The target was a putative modified peptide from Xanthomonadaceae, or possibly one domain of it.

Target sequence: MSSPSHAPLPTDIADRLLELLSTDDAFRQVFQKNPTAALSELGYEPARIQLESQDGPPGQGSAFYCMTSQQLASKEEIIQARKELAGHLAATGNHHVVFCFEAGKIASRVSRK

Starting nanobody, numbered sequentially along the chain: DVQLVESGGGLVHPGGSLRLSCAASGRTDGIIYMGWFRQAPGKDREFVAAILWKPGLAYYADSVQGRFTISRDNDKNSVYLQMNSLKPEDTAVYYCAAKVLKGASSPHYFPTYWGRGTQVTVSS

Computed backbone of the complex, before any changes:
Amino acid sequence: MSSPSHAPLPTDIADRLLELLSTDDAFRQVFQKNPTAALSELGYEPARIQLESQDGPPGQGSAFYCMTSQQLASKEEIIQARKELAGHLAATGNHHVVFCFEAGKIASRVSRK
Amino acid sequence: DVQLVESGGGLVHPGGSLRLSCAASGRTDGIIYMGWFRQAPGKDREFVAAILWKPGLAYYADSVQGRFTISRDNDKNSVYLQMNSLKPEDTAVYYCAAKVLKGASSPHYFPTYWGRGTQVTVSS
């Protein structure tokens, strides 16, 4: 698949997302089940547009697929990696999907050190 | 800000049903979700159900999935929690909550507004 990685999030959308994922149990459940719906609620227009054409969680090939997780990283893990996550979410991604919110995987997924 | 008024709690036998209501008033622009949390004695407050305000999509804690239904009234800023097949472990104070995005720029502020709570008791 030659599709690009995730679309970059505006800095304010990434900040809203990371704040809620680190503090709000209900929002974390929404995001884990459907990242597109969660981003739409935060005012991210491309997510709103995609949600109108598809209600379920994003599949492979979607710009939001990299935000899916089998187990959402804990609040603590997100807090610890918040700066790196913000940079990752705002940057133009590489050509490979990176599941940056998978529990236990954030540091390895958003950093090459 | 947002004011939340709950109703519908009470005493019910196991297997019974109750319907909780919550009316929101005040400055309701910016609501991200409304929902329900509960707190049993000696336990932390826990998430029960939420409905995203714009798309109207509902989400549930695993412990209530299939038994509880959250809905909203588009003509009023009200949400409802239909609770079926109630069990003694559902006994708790149920709180209506509204999560609101405030602030046009960083840092963003996400206050939660809470109702006063309504007691639900499931007992023989």

All structures and effects on binding described here were predicted from computer models, and none was measured.

The first mutant combined p.Gly30Asn in CDR1 with p.Val100Ile in CDR3 and was predicted to bind more tightly than the starting nanobody. Neither position held a steady contact with the target before or after. The gains appeared elsewhere: the binder's Ile32 settled against target Phe27, while its Trp53 formed a backbone hydrogen bond to target Glu41 and its Pro55 leaned on that same residue. The mutations may have adjusted how the loops sat, although their separate contributions were unknown. Both were kept, and this became the best design so far.

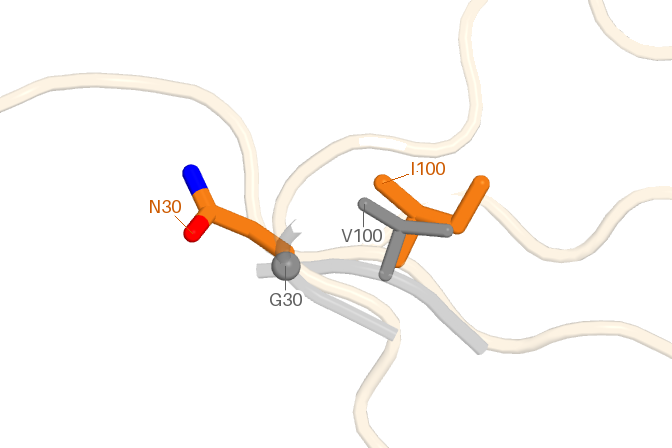
The sites of p.Gly30Asn and p.Val100Ile, with old side chains in gray and new ones in orange; target residues, blue in the close-ups, are too distant to appear here. Dashes in these pictures mark polar contacts in a single prediction; only those that persist from model to model count as bonds in the text.

In CDR3, p.Tyr109Leu was predicted to weaken binding greatly. Neither the tyrosine nor the leucine made lasting contact with the target in this design, so direct contacts did not explain the size of the effect. The binder's Trp53 lost its hydrogen bond to target Glu41, and its His108 came away from target Arg16, hinting at a wider shift in the fit. Tyr109 was retained.

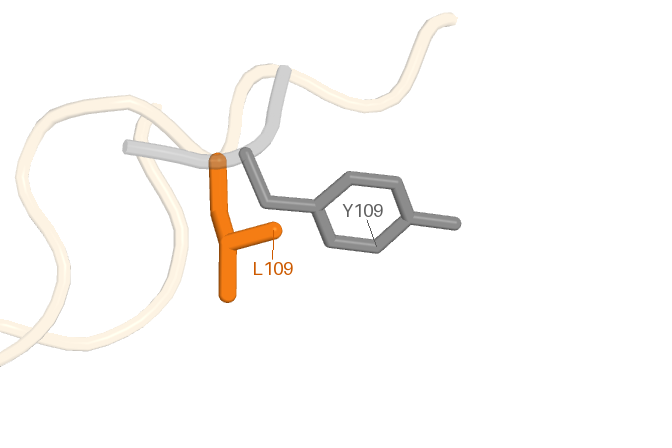
The site of p.Tyr109Leu, with no target residue near enough to be drawn.

The mutant carrying p.Pro111Thr, also in CDR3, was predicted to bind more tightly. Position 111 had no stable contact with the target as either residue, but its neighbors changed theirs. The binder's Tyr109 now lay against target Asp15 and Arg16, and its Ser106 formed a hydrogen bond to target Arg82. In exchange, binder Trp53 and Pro55 lost contacts with target Glu41, and binder His108 left target Asp15. Proline restricts the backbone, so replacing it may have let CDR3 settle more comfortably along the target helix. This mutant became the best design so far.

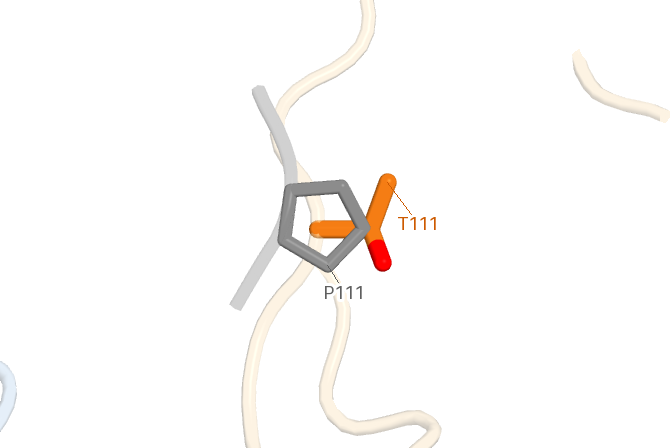
The site of p.Pro111Thr, with no target residue within drawing range.

With p.Tyr33Phe in CDR1, the nanobody was predicted to bind far more weakly. The binder's Tyr33 had rested against target Asp24 and Ala26 and formed a hydrogen bond to Asp24. Phenylalanine keeps the aromatic ring but lacks the hydroxyl, a good hydrogen bond donor for an aspartate. The mutant could not be placed reliably on the target, so its contacts were unknown. A plausible inference was that the hydroxyl helped anchor the interface, and the tyrosine stayed.

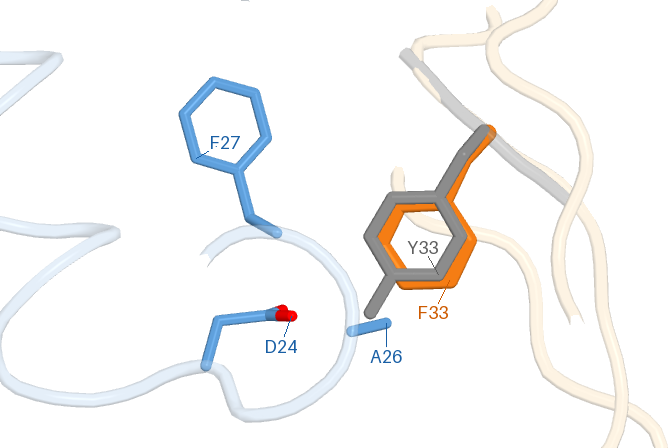
The p.Tyr33Phe mutant laid onto the earlier design's pose, beside target Asp24, Ala26 and Phe27.

The CDR3 mutation p.Ser106Asp was predicted to weaken binding. The serine had formed a hydrogen bond to target Arg82. An aspartate might have been expected to pair with that arginine, yet it found no steady partner. The binder's Leu101 also left target Arg16, and its Tyr109 and Phe110 lost their backbone hydrogen bonds to target Glu19. With target Asp15 and Glu19 nearby, the added negative charge may have been repelled more than it was attracted. The mutation was dropped.

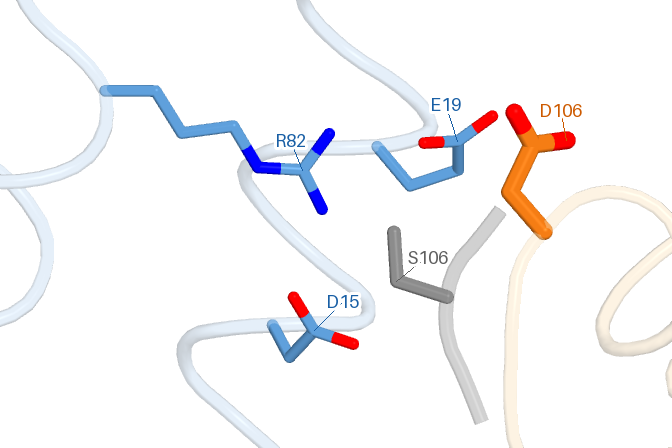
The site of p.Ser106Asp, with target Asp15, Glu19 and Arg82.

Weaker binding was predicted for p.Tyr109Glu. In the best design so far, this CDR3 tyrosine spread across target Asp15, Arg16 and Glu19, and its backbone formed a hydrogen bond to Glu19. The glutamate replaced all of this with a salt bridge to Arg16. Other binder residues lost contacts too: Ile32 with target Phe27, Leu101 with target Arg16, and Ser106 with target Arg82. The charge pair apparently could not make up for the lost surface coverage on a largely acidic stretch of helix, and it was not kept.

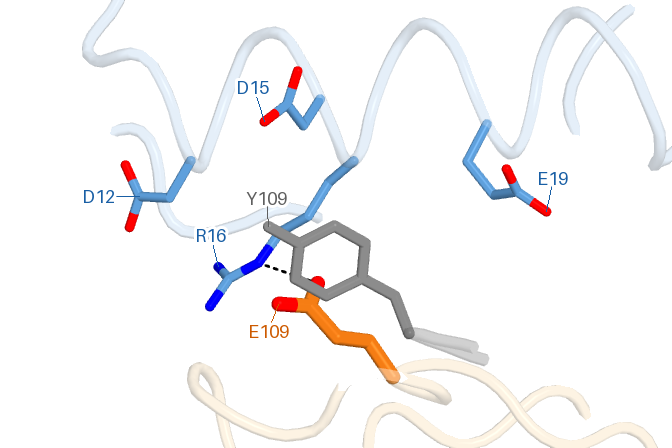
The site of p.Tyr109Glu, facing target Asp12, Asp15, Arg16 and Glu19.

At the same position, p.Tyr109Pro gave a mutant predicted to bind more weakly than the best design so far. The proline only grazed target Glu19, where the tyrosine had also covered Asp15 and Arg16. Proline has no backbone NH to donate, and the hydrogen bond from this position to Glu19 disappeared. So did the bonds from binder Phe110 to target Glu19 and from binder Ser106 to target Arg82. Lost coverage and an altered backbone probably both mattered, and Tyr109 again remained.

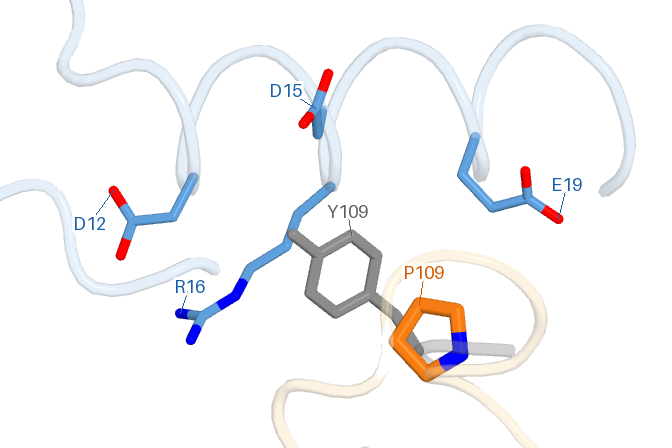
The site of p.Tyr109Pro, alongside target Asp12, Asp15, Arg16 and Glu19.

In CDR2, p.Tyr59Ile was predicted to leave binding essentially unchanged. The tyrosine had lain against target Val30 and Lys33, and the isoleucine kept those contacts while also reaching Gln29. Hydrogen bonds were traded elsewhere. The binder's Trp53 and Lys54 gained bonds to target Glu41 and its Tyr109 gained one to target Asp15, while its Tyr60 and Phe110 lost backbone bonds to target Lys33 and Glu19, respectively. An aliphatic side chain seemed able to cover the valine and the lysine's hydrocarbon stem about as well as a ring. With no clear advantage, it was not adopted.

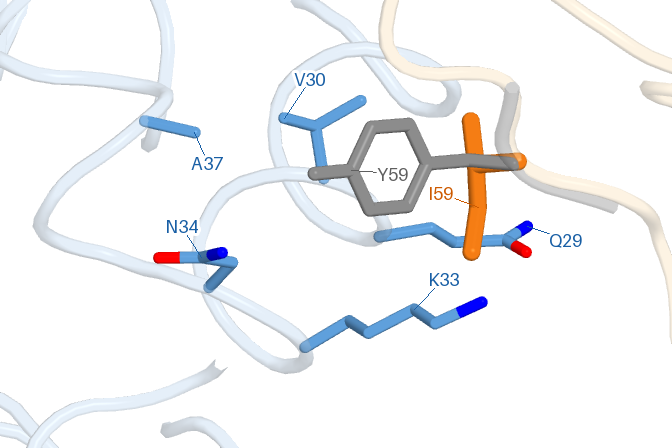
The site of p.Tyr59Ile, with target Gln29, Val30, Lys33, Asn34 and Ala37.

The CDR1 mutation p.Tyr33Pro was predicted to weaken binding severely. As with phenylalanine, no trustworthy arrangement of the complex emerged. Proline offers neither the ring that had rested on target Asp24 and Ala26 nor the hydroxyl suited to Asp24, and it may also have distorted the binder's backbone. Both replacements lacked the hydroxyl, which was consistent with an important role for that hydrogen bond. The mutation was discarded.

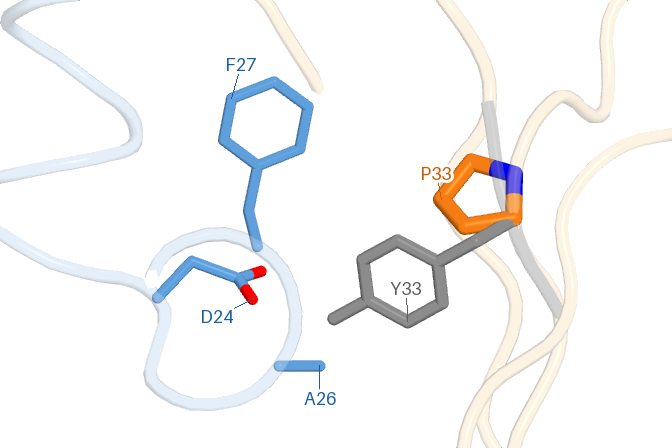
The p.Tyr33Pro mutant superimposed on the earlier design's pose, near target Asp24, Ala26 and Phe27.

The mutant with p.Pro55Leu in CDR2 was predicted to bind more tightly. The proline had made only glancing contact with target Glu41 and Leu51. The leucine packed against target Ala37 and Leu51, and its backbone formed a hydrogen bond to Glu41. The swap plausibly helped twice over, extending a nonpolar side chain onto a nonpolar patch and freeing a backbone NH for a carboxylate. Binder Trp53 also regained its backbone bond to target Glu41 and binder His108 gained one to target Glu19, although binder Ile32 moved off Glu41. This became the best design so far.

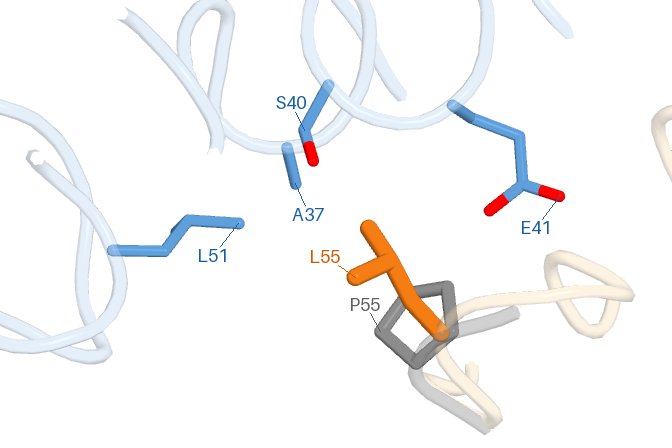
The site of p.Pro55Leu, with target Ala37, Ser40, Glu41 and Leu51.

Together, p.Tyr59Leu in CDR2 and p.Phe110Leu in CDR3 were predicted to weaken binding sharply. Leu59 kept the contacts with target Val30 and Lys33, exchanging Asn34 for Gln29. Phe110 had nestled among target Arg16, Glu19, Leu20 and Leu42, but the smaller leucine no longer reached Leu42 and lost the backbone hydrogen bond to Glu19. The binder's Ile32 picked up target Leu42, while its Ser106, His108 and Tyr109 lost contacts with target Arg82, Glu19 and Asp15, respectively. The earlier tolerance for isoleucine at 59 made position 110 the likelier cause, but neither mutation was tested alone. Neither was carried forward.

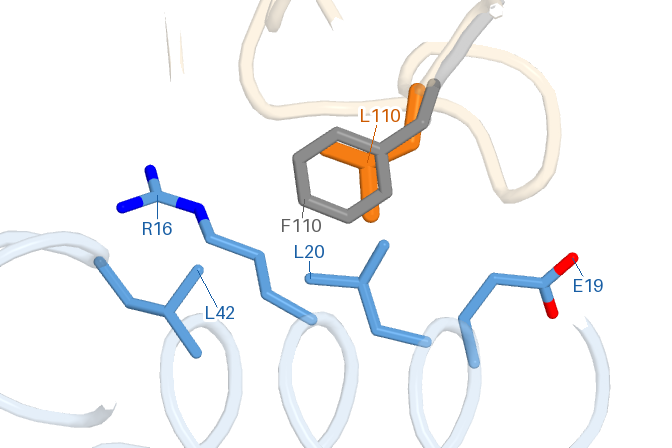
The site of p.Phe110Leu, among target Arg16, Glu19, Leu20 and Leu42.

Pairing p.Trp53His in CDR2 with p.Tyr109Leu in CDR3 made little difference to predicted binding. His53 preserved the hydrogen bond to target Glu41, which came from the backbone and so did not require a tryptophan. Leu109 still touched target Asp15 and Glu19, but gave up Arg16 and the backbone bond to Glu19. Binder His108 and Phe110 also lost their bonds to Glu19, and binder Ser106 lost its bond to target Arg82. The contacts did not explain why these losses cost so little. The same leucine had been very unfavorable earlier, so its effect seemed to depend on the rest of the sequence, whether His53 or the mutations adopted since. The best design so far stood.

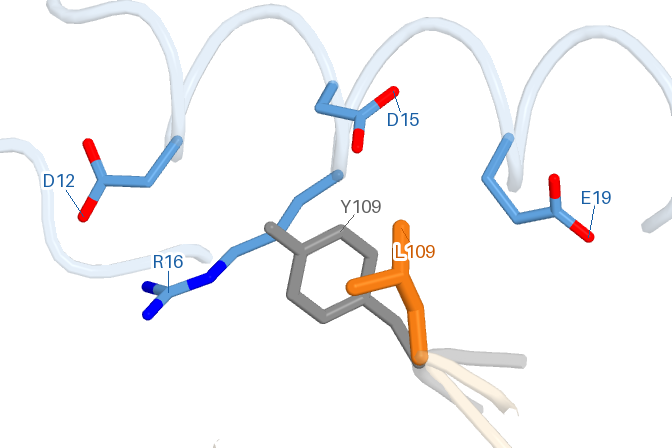
The site of p.Tyr109Leu in the double mutant, with target Asp12, Asp15, Arg16 and Glu19.

With p.Leu52Thr in CDR2, the nanobody was predicted to bind more weakly. The leucine had bridged target Val30, Ala37 and Glu41. The shorter, more polar threonine added a hydrogen bond to Glu41 and still touched Val30, but fell short of Ala37. In the binder's framework, Phe37 came away from target Ala26 and Tyr60 lost its backbone bond to target Lys33. Filling this nonpolar space appeared to be worth more than the new hydrogen bond, and Leu52 was kept.

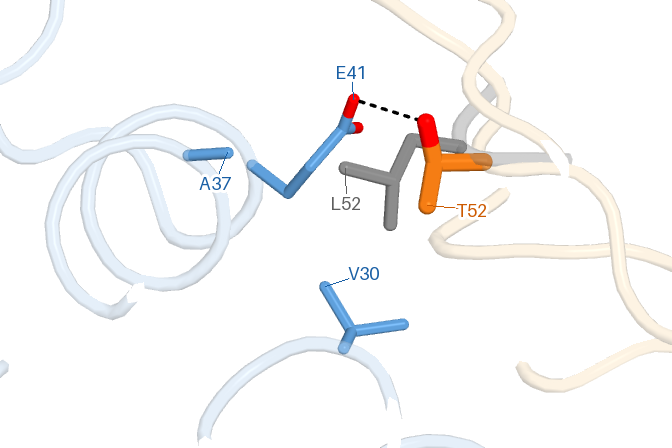
The site of p.Leu52Thr, with target Val30, Ala37 and Glu41.

No appreciable change in binding was predicted for p.Ser105His in CDR3. The serine had only brushed target Glu19, and the histidine made no persistent contact. The position probably lay too far toward the edge of the interface for this swap to matter, so the serine stayed.

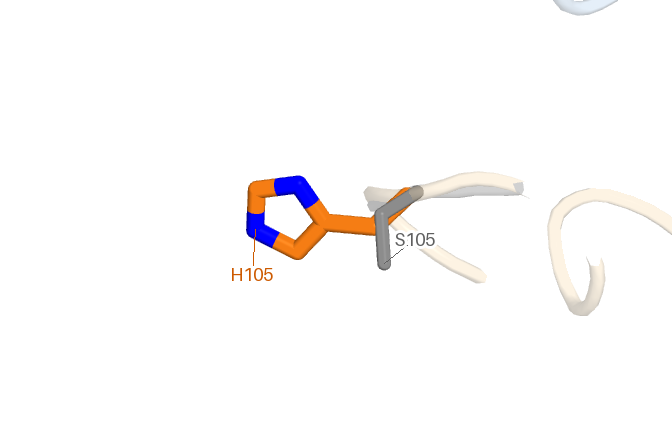
The site of p.Ser105His, with no target residue close enough to be shown.

The CDR2 mutant p.Lys54His was predicted to bind about as tightly as the best design so far. Both residues lay against target Glu41 and formed a backbone hydrogen bond to it. The histidine added a further hydrogen bond, but any benefit may have been offset by removing a positive charge beside the glutamate. The mutation was not adopted.

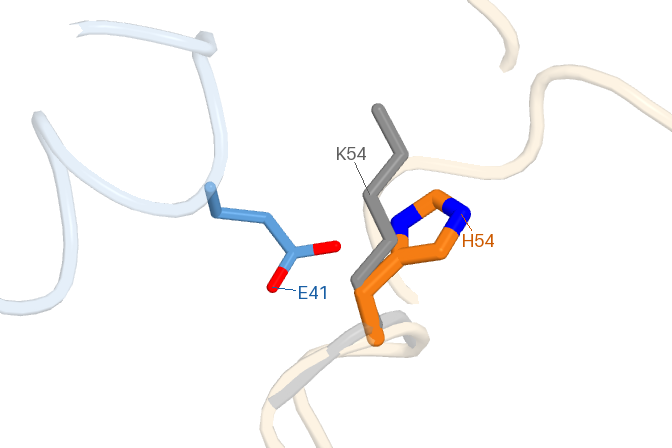
The site of p.Lys54His, next to target Glu41.

The combination of p.Ile32Ala in CDR1 and p.Ala50Asp in CDR2 was predicted to weaken binding greatly. The binder's Ile32 had packed against target Phe27, and its Ala50 had lightly touched target Ala26. The mutant had no reliable placement, so new contacts could not be read. Trimming the isoleucine may have left a gap, and the aspartate may have put a charge into a cramped, nonpolar spot. The two effects could not be separated, and both mutations were dropped.

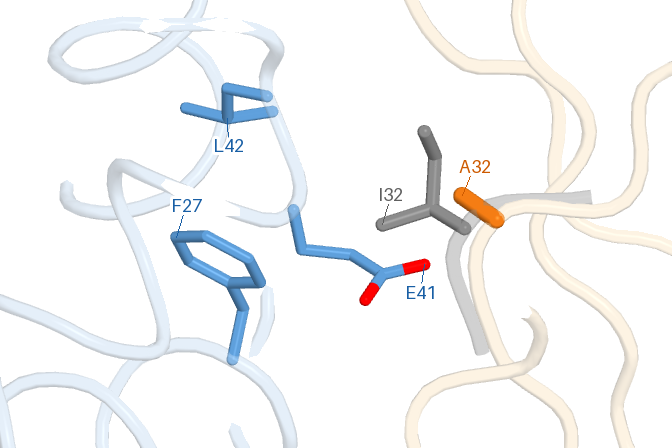
The site of p.Ile32Ala, with the mutant laid onto the earlier design's pose near target Phe27, Glu41 and Leu42.

The best design overall carried p.Gly30Asn, p.Pro55Leu, p.Val100Ile and p.Pro111Thr. It had a confidently modelled interface and was predicted to bind far more tightly than the starting nanobody.

Final sequence: DVQLVESGGGLVHPGGSLRLSCAASGRTDNIIYMGWFRQAPGKDREFVAAILWKLGLAYYADSVQGRFTISRDNDKNSVYLQMNSLKPEDTAVYYCAAKILKGASSPHYFTTYWGRGTQVTVSS

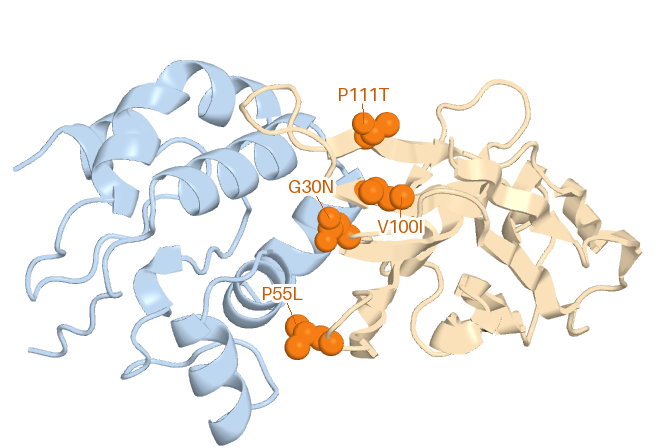
The whole final complex, with the target in pale blue, the binder in pale orange and side chains that differ from the start as orange spheres.

Against this target, the predictions favored tyrosine at binder position 33, bonded to target Asp24, which also formed a salt bridge with binder Lys99. They favored leucines at binder positions 52 and 55 over the nonpolar surface of target Val30, Ala37 and Leu51, with the backbone of binder residues 53 to 55 free to bond to target Glu41. Along the target helix bearing Asp15, Arg16, Glu19 and Leu20, they favored the binder's aromatic Tyr109 and, less certainly, Phe110, with backbone bonds to Glu19. Nearby, they preferred the small, neutral binder Ser106 facing target Arg82 and threonine over proline at binder position 111.

Binder positions 54 and 105 tolerated histidine and position 59 tolerated isoleucine, without predicted gain. The predictions argued against losing the hydroxyl at binder position 33, placing acids at 106 or 109, using proline at 55 or 109, and giving up nonpolar packing at 52 for a hydrogen bond. On the weaker evidence of a paired mutation, they also favored keeping a bulky nonpolar residue at binder position 32 and a small, uncharged one at 50.